# Shaping an antibody Fv against an XRE family regulator

The site on this putative XRE family transcriptional regulator from Actinomycetes poses a mixed chemical problem. Its helices and loops place leucine, valine and tryptophan close to acidic and basic side chains, so a binder must cover nonpolar surface without leaving buried polar groups unpaired.

Target sequence: MAPPGIGRLIRLARQRRGLSQYQVADALASCSGNHCVDRNRVARWERGGRVPDPYWRHWLGLVLELPRGRLDQAARISYAQRDYYGRIRR

Starting Fv: VH: EVQLVESGGGLVQPGGSLRLSCAASGFTFSSYGMSWVRQAPGKGPEWVANINQNGNYIHYVDSVKGRFTISRDNAKNSLYLQMNSLRAEDTAVYYCARRFYVGGLLEYWGQGTLVTVSS VL: DIQMTQSPSSLSASVGDRVTVTCRASEFIEFRLNWYQQKPGKAPKVLIYAASKLHSGVPSRFSGSGSGTDFTLTISSLQPEDFATYYCQQTYELPYTFGQGTKLEIK

Predicted complex (target, then binder):
């Protein structure tokens, strides 16, 4: 079974812990002091619309109790998937 | 005002059982993960158990697995710790704590309840 | 398990002093380190989370620094209410473990 991209990793980690997307967004804002994150941004990360950058992977690791390395690996998988599908469409 | 009040501590012989309760008020209990933490006399705190908001994601420190059961009743705003097969090394003040969301930060603590296990 | 070692075990200081307490993790824990204050007969109270973030309502004289394995709590100008025992806690992996404490006493 192929390892998941970062969106699926975030969703699974959140759902396992019984958190809503609102709760994750609120935790990220509270932990970081950066309120440029809301439920919509978490939803977009989960469905693969955006890959969270290294700054948000830092705080996502704290909130979802995931090692930074797992998040970084999942981000690399997500980027690789986009490159593959981008080449197919050309 | 966040309030957490533990109860159910006492003196018990080795091999005995106790059930601890924690009554929560001043916040929406069902929105927060909870923990039990204990502190033996003269020692630092020791994390014992975690439970998430809906009770389906639970972890224990190895020394209590199979003997202790954490549970919650969100309708009663209550957290519980069932302690079986108690040992002398379980002697401590037991605190319930509200977690800062999901992480391991223990944001608010109760005043604790003393459990003494001795012959 | 990850062991947390605090130093010193105790120290004496005067009101107005700058005080530094250290905490060392036996393994890399990124920045996932919290500091707590405990007064006799009371439960611990959170001061700092994520190594350097001040919890709500905590006076600005408290600060935290460090990452990886070495962490520091600093009180810039000691006040009478700061005499207590201080604990660090790692939350990088289960079981979450605490240091043995640093007792800060009035000189």
């Amino acid at each position: 079974m192929a390892p998941p991209g970062i969106g699926r990793l975030i969703r699974l980690a959140r759902q396992r812990r019984g958190l809503s997307q609102y709760q994750v967004a609120d935790a990220l804002a509270s932990c970081s002091g950066n309120h440029c994150v809301d439920r919509n941004r978490v939803a977009r990360w989960e469905r693969g619309g955006r890959v969270p950058d290294p700054y948000w992977r830092h705080w996502l690791g704290l909130v979802l109790e995931l090692p930074r390395g797992r998040l970084d690996q999942a981000a690399r998988i997500s980027y690789a998937q986009r490159d593959y599908y981008g080449r197919i469409r050309r | 005002e966040v309030q957490l009040v533990e109860s159910g501590g006492g003196l018990v012989q080795p091999g005995g059982s106790l059930r601890l309760s924690c009554a929560a008020s001043g916040f929406t209990f069902s929105s927060y993960g909870m923990s039990w933490v204990r502190q033996a006399p003269g020692k630092g705190p020791e994390w014992v158990a975690n439970i998430n908001q809906n009770g389906n994601y639970i972890h224990y420190v190895d020394s209590v697995k199979g003997r202790f059961t954490i549970s919650r009743d969100n309708a009663k705003n209550s957290l519980y710790l069932q302690m079986n097969s108690l040992r002398a090394e379980d002697t401590a003040v037991y605190y319930c704590a509200r977690r800062f969301y999901v992480g391991g930060l223990l944001e608010y603590w109760g005043q604790g309840t003393l459990v003494t296990v001795s012959s | 398990d990850i062991q947390m070692t605090q130093s010193p075990s105790s120290l004496s200081a005067s009101v107005g002093d700058r005080v530094t307490v250290t905490c060392r993790a036996s393994e890399f824990i990124e920045f996932r380190l919290n500091w707590y204050q405990q007064k006799p007969g009371k439960a611990p109270k959170v001061l700092i989370y994520a190594a350097s973030k001040l919890h709500s309502g905590v006076p600005s004289r408290f600060s935290g620094s460090g990452s990886g394995t070495d962490f520091t709590l600093t009180i810039s100008s000691l006040q009478p209410e700061d005499f207590a025992t201080y604990y660090c806690q790692q939350t990088y992996e289960l079981p979450y473990t605490f240091g043995q404490g640093t007792k800060l006493e009035i000189k």

All structures and binding effects here are predictions from modelled interfaces, not measurements. Antibody residues are labelled heavy or light and numbered sequentially along each chain; the other residues belong to the target. Each step mutates the parent, meaning the best design so far.

## Heavy S31D

Heavy Ser31 in CDR-H1, which grazes Gln23, becomes aspartate. Predicted binding is essentially unchanged, and the parent stays. The aspartate finds no lasting partner, so its charge appears to add nothing.

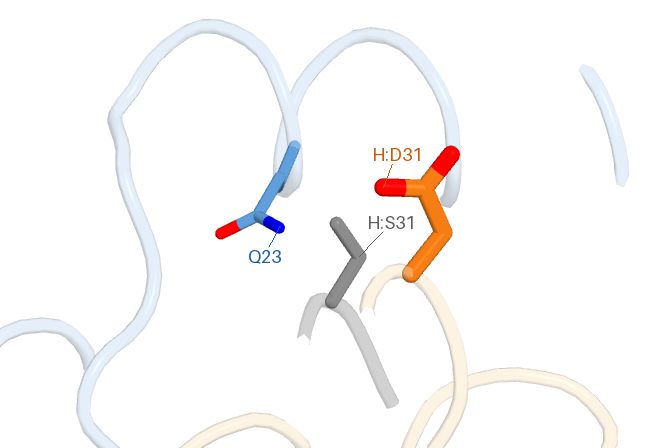
Heavy S31D near Gln23, with the old side chain gray, the new one orange and the target blue. In every panel, a dashed line is a polar contact in that particular model; the text goes by what most predictions agree on, which may be fewer bonds.

## Light Y92A

Alanine replaces light Tyr92 in CDR-L3, which only brushes Pro67. Predicted binding is much weaker, and the mutation is dropped. The variant cannot be placed reliably on the target. So slight a contact does not explain the loss, though the ring may support neighbouring loops.

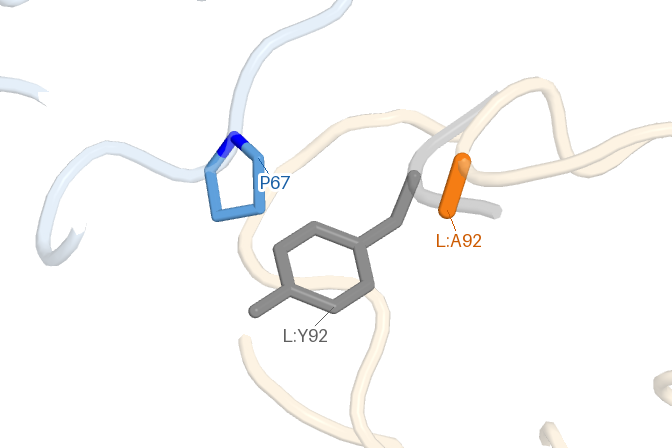
Light Y92A beside target Pro67.

## Light F31Y

Light Phe31 in CDR-L1 rests against His58 and Leu62, and this mutation adds a hydroxyl to its ring. The predicted effect is neutral, so phenylalanine stays. Tyrosine keeps the packing and hydrogen-bonds to the backbone of both residues, while light Glu30 gains contact with Pro67. The new bonds may only repay the cost of taking the hydroxyl out of water.

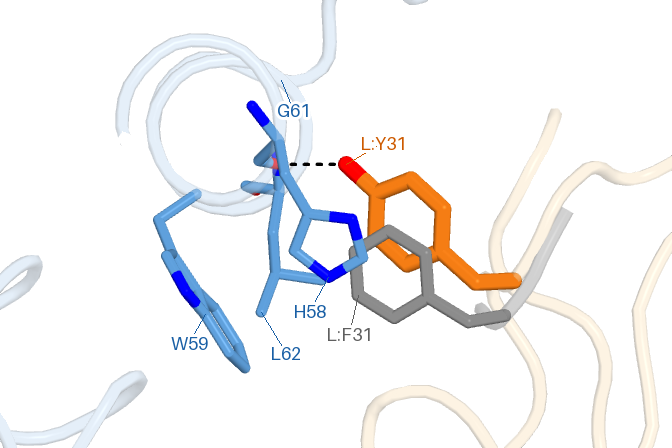
Light F31Y with target His58, Trp59, Gly61 and Leu62.

## Heavy N52Y

Heavy Asn52 in CDR-H2 lies against Arg17 and hydrogen-bonds to its backbone. Changing it to tyrosine is predicted to strengthen binding, and the variant becomes the parent.

The ring still packs against Arg17, but the backbone bond gives way to a hydrogen bond with Glu65. Heavy Tyr101 also picks up contact with Gln23. Tyrosine probably suits this position because it can cover the arginine while reaching the carboxylate.

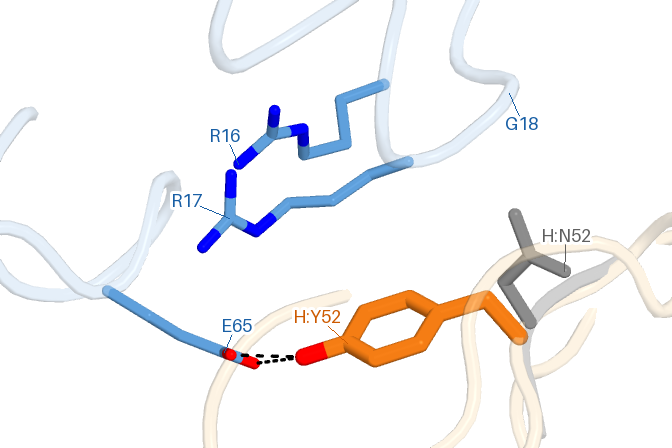
Heavy N52Y among target Arg16, Arg17, Gly18 and Glu65.

## Heavy Y52H, Y57I and F100M

Histidine replaces heavy Tyr52, which spans Arg17 and Glu65. Isoleucine replaces heavy Tyr57, which covers Arg16 and Arg17, and methionine replaces heavy Phe100, which meets Cys31. The predicted effect is strongly negative, and none is kept.

Histidine retains Arg17 but loses the Glu65 bond, isoleucine touches only Arg16, and methionine makes no persistent contact. The larger rings seem to supply reach and flat packing surface, although the loss cannot be assigned to any one mutation.

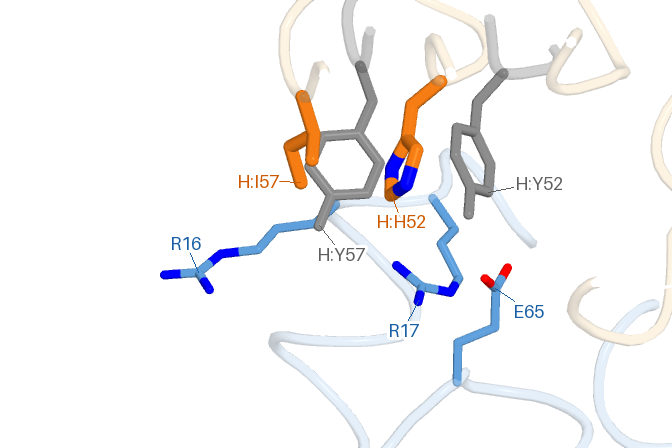
Heavy Y52H and Y57I with target Arg16, Arg17 and Glu65.

## Heavy F100L, Y101L and G103D

In CDR-H3, leucines replace heavy Phe100, which contacts Cys31, and heavy Tyr101, which lies along Gln23, Asp26 and Ala27. Heavy Gly103, skimming Leu62, Val63 and Glu65, becomes aspartate. Together they are predicted to weaken binding greatly, so the parent stands.

No dependable binding geometry emerges. Lost aromatic packing could contribute, as could an acid placed near Glu65, but this step does not separate them.

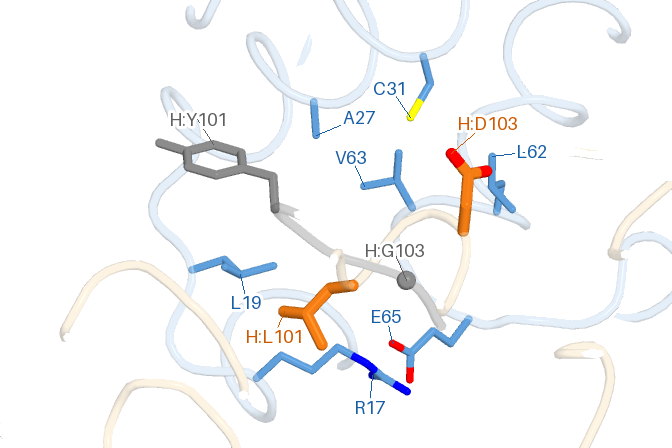
Heavy Y101L and G103D overlaid on the parent's pose, near target Ala27, Leu62, Val63 and Glu65.

## Light R32I

Light Arg32 in CDR-L1 hydrogen-bonds to the backbone of Gly61 and Leu66 and packs against Gly61 and Leu62. With isoleucine there, predicted binding is far weaker, and arginine is retained. The modelled complex is too uncertain to assign contacts. Arginine likely anchors the backbone where a target helix turns into a loop, which a short nonpolar side chain cannot do.

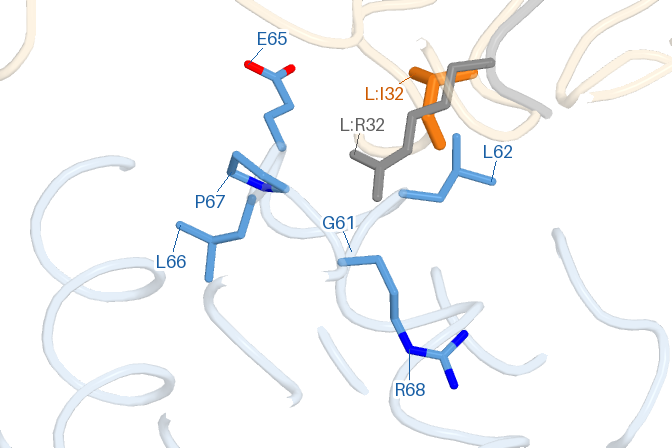
Light R32I with target Gly61, Leu62 and Glu65 through Arg68.

## Light F31V

Valine takes the place of light Phe31 and its ring against His58 and Leu62. Predicted binding holds about level, and the parent is unchanged. Valine only grazes His58, and heavy Tyr101 loses its Gln23 contact. The ring at light position 31 apparently contributes little despite its packing.

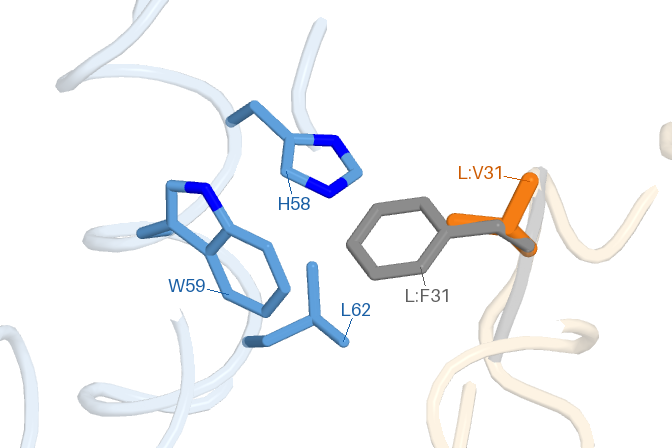
Light F31V near target His58, Trp59 and Leu62.

## Heavy Q53L and V102G, light K53R

Heavy Gln53, in marginal contact with Arg17 and Leu19, becomes leucine. Heavy Val102, packed against Leu19 and Val63, becomes glycine. Light Lys53, which lies on Trp59 and bonds to the Ser32 backbone, becomes arginine. The predicted effect is positive, and all three carry forward.

Leucine settles against Leu19, while glycine sits loosely by Leu19 and Leu62 through Glu65. Arginine keeps the lysine's contacts and adds a bond to the Cys31 backbone. Elsewhere, light Ala50 gains packing with Trp59 and heavy Tyr101 loses it with Gln23. Better nonpolar matching, an easier loop fit and added hydrogen bonding are all plausible causes, but none is isolated.

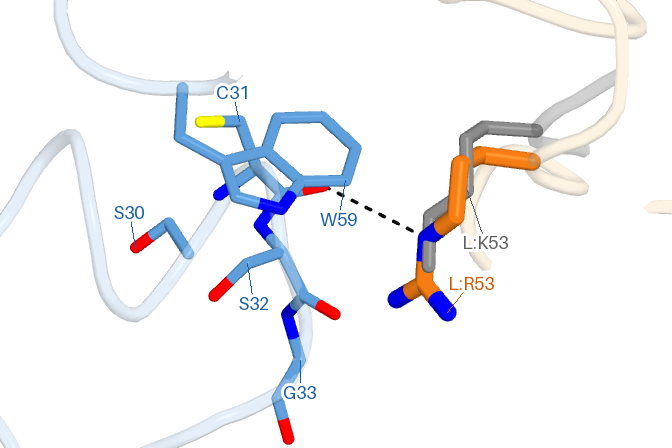
Light K53R with target Ser30 through Gly33 and Trp59.

## Light F31S

Light Phe31, touching His58 in this parent, is changed to serine. There is no appreciable change in predicted binding, and the mutation is not adopted. Serine has no stable target contact, again suggesting that little depends on this side chain.

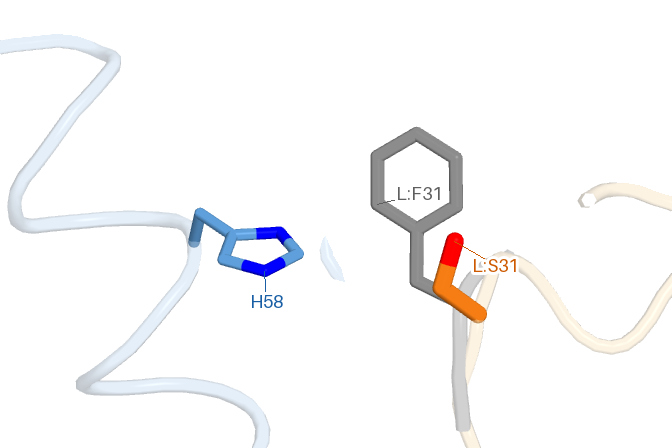
Light F31S beside target His58.

## Heavy G102W

Tryptophan replaces heavy Gly102, which skims Leu19 and Leu62 through Glu65. Predicted binding is weaker, so glycine remains. The indole packs against Ala27, Cys31, Leu62 and Val63, contacts that do not themselves explain a loss. Fitting so large a ring may strain the loop or crowd the interface.

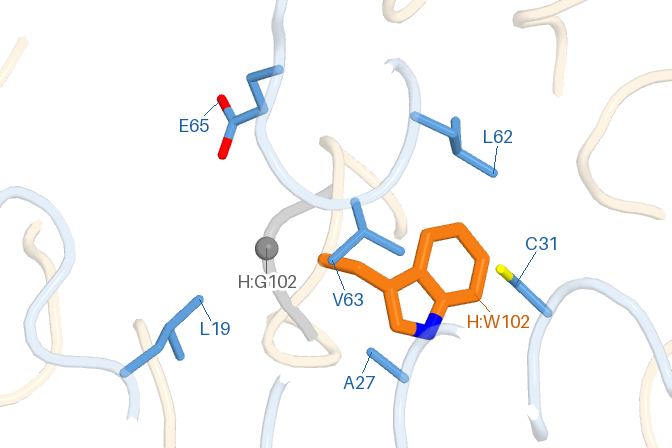
Heavy G102W among target Leu19, Ala27, Cys31, Leu62, Val63 and Glu65.

## Heavy R99K

Heavy Arg99 in CDR-H3 forms a salt bridge with Glu65. Substituting lysine is predicted to strengthen binding, making this the new parent. The bridge persists, heavy Ser31 gains a hydrogen bond to Gln23, and heavy Leu53 adds packing against Gly18. The more compact charged group may let the neighbouring loops sit closer to the target.

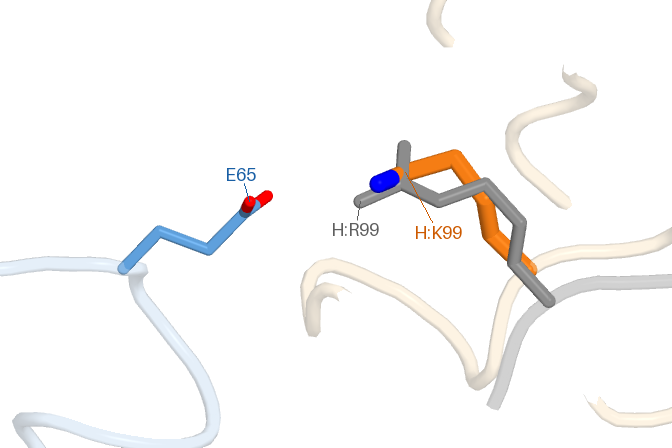
Heavy R99K with target Glu65.

## Heavy S31Q and Y101L, light F31Q

Glutamines replace heavy Ser31, which bonds to Gln23, and light Phe31, which now contacts His58, Trp59 and Leu62. Leucine replaces heavy Tyr101, which covers Gln23, Asp26 and Ala27 and hydrogen-bonds to Asp26. The predicted effect is negative, and the set is discarded.

Both hydrogen bonds disappear. Heavy Gln31 merely brushes Gln23, heavy Leu101 keeps only Ala27, and light Gln31 keeps only His58. Given the earlier tolerance at light position 31, the heavy mutations are the likelier cause, though neither is tested alone.

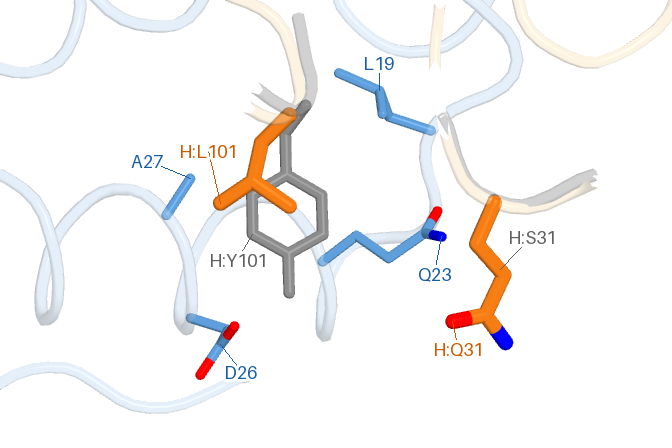
Heavy Y101L and S31Q near target Leu19, Gln23, Asp26 and Ala27.

## Heavy K99V

Heavy Lys99, the salt-bridge partner of Glu65, becomes valine. This is predicted to weaken binding, and lysine stays. Valine makes no sustained target contact, and the heavy Ser31 bond to Gln23 and heavy Leu53 packing with Gly18 both vanish. The position appears to need a positive charge on a long side chain.

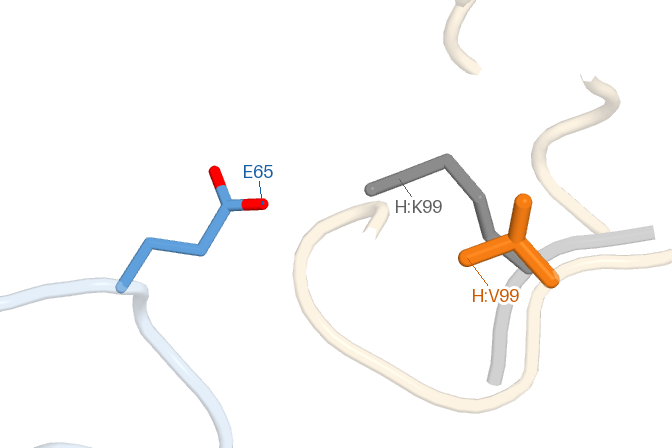
Heavy K99V with target Glu65.

## Heavy G104R

Arginine replaces heavy Gly104, which has only glancing contact with Leu62 and Glu65. Predicted binding is much weaker, and the parent is kept. The arginine packs against Glu65, bonds to its backbone and forms a salt bridge with it, while heavy Ser31 loses its bond to Gln23.

These contacts hardly account for so large a drop. Glu65 already has partners in the parent, so another may add little while disturbing a loop that relies on glycine's small size.

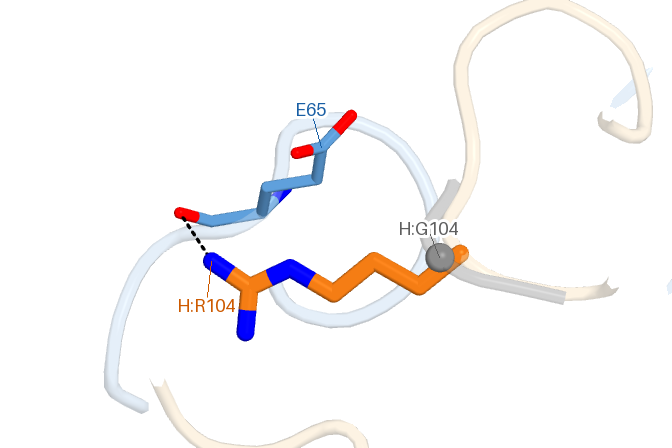
Heavy G104R with target Glu65.

## Heavy N52Y, Q53L, R99K and V102G with light K53R

The best design is the parent established by heavy R99K, which carries these five mutations. Its predicted binding is far stronger than that of the starting Fv, and its interface is modelled with confidence.

Final Fv: VH: EVQLVESGGGLVQPGGSLRLSCAASGFTFSSYGMSWVRQAPGKGPEWVANIYLNGNYIHYVDSVKGRFTISRDNAKNSLYLQMNSLRAEDTAVYYCARKFYGGGLLEYWGQGTLVTVSS VL: DIQMTQSPSSLSASVGDRVTVTCRASEFIEFRLNWYQQKPGKAPKVLIYAASRLHSGVPSRFSGSGSGTDFTLTISSLQPEDFATYYCQQTYELPYTFGQGTKLEIK

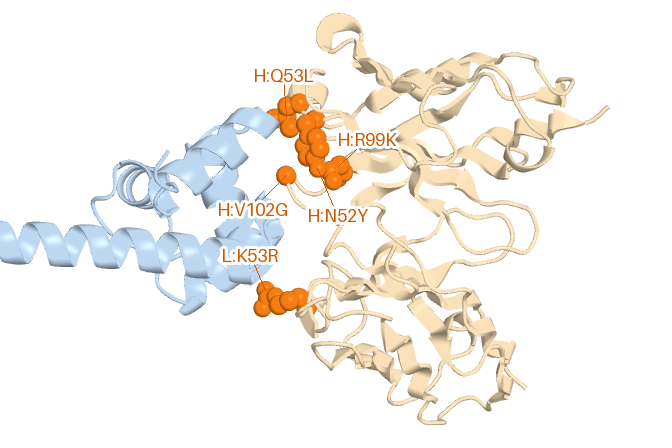
The final complex, with the target pale blue, the binder pale orange and the mutated side chains as orange spheres.

## What this target wants

The predictions favor surrounding Glu65 with a positive charge at heavy position 99, preferably lysine, and hydroxyls from heavy Tyr52 and light Tyr96. They also favor long hydrogen-bond donors against exposed backbone, most clearly light Arg32 at Gly61 and Leu66. Light Tyr49 and light Arg53 play a similar role along Ser30 to Ser32.

The preferred models keep aromatic rings at heavy positions 52 and 57 over Arg17, and at heavy 100 and 101 along the helix bearing Asp26 and Cys31, with heavy Leu53 against Leu19. Much of that evidence comes from combined mutations. Light Tyr92 is worth keeping despite its modest contact, whereas light position 31 accepts tyrosine, valine or serine.

The predictions argue against tryptophan at heavy 102, arginine at heavy 104, and trading several heavy-chain aromatics for smaller side chains. At heavy 102 and 104 they favor glycine, even where a bulky replacement makes more contacts.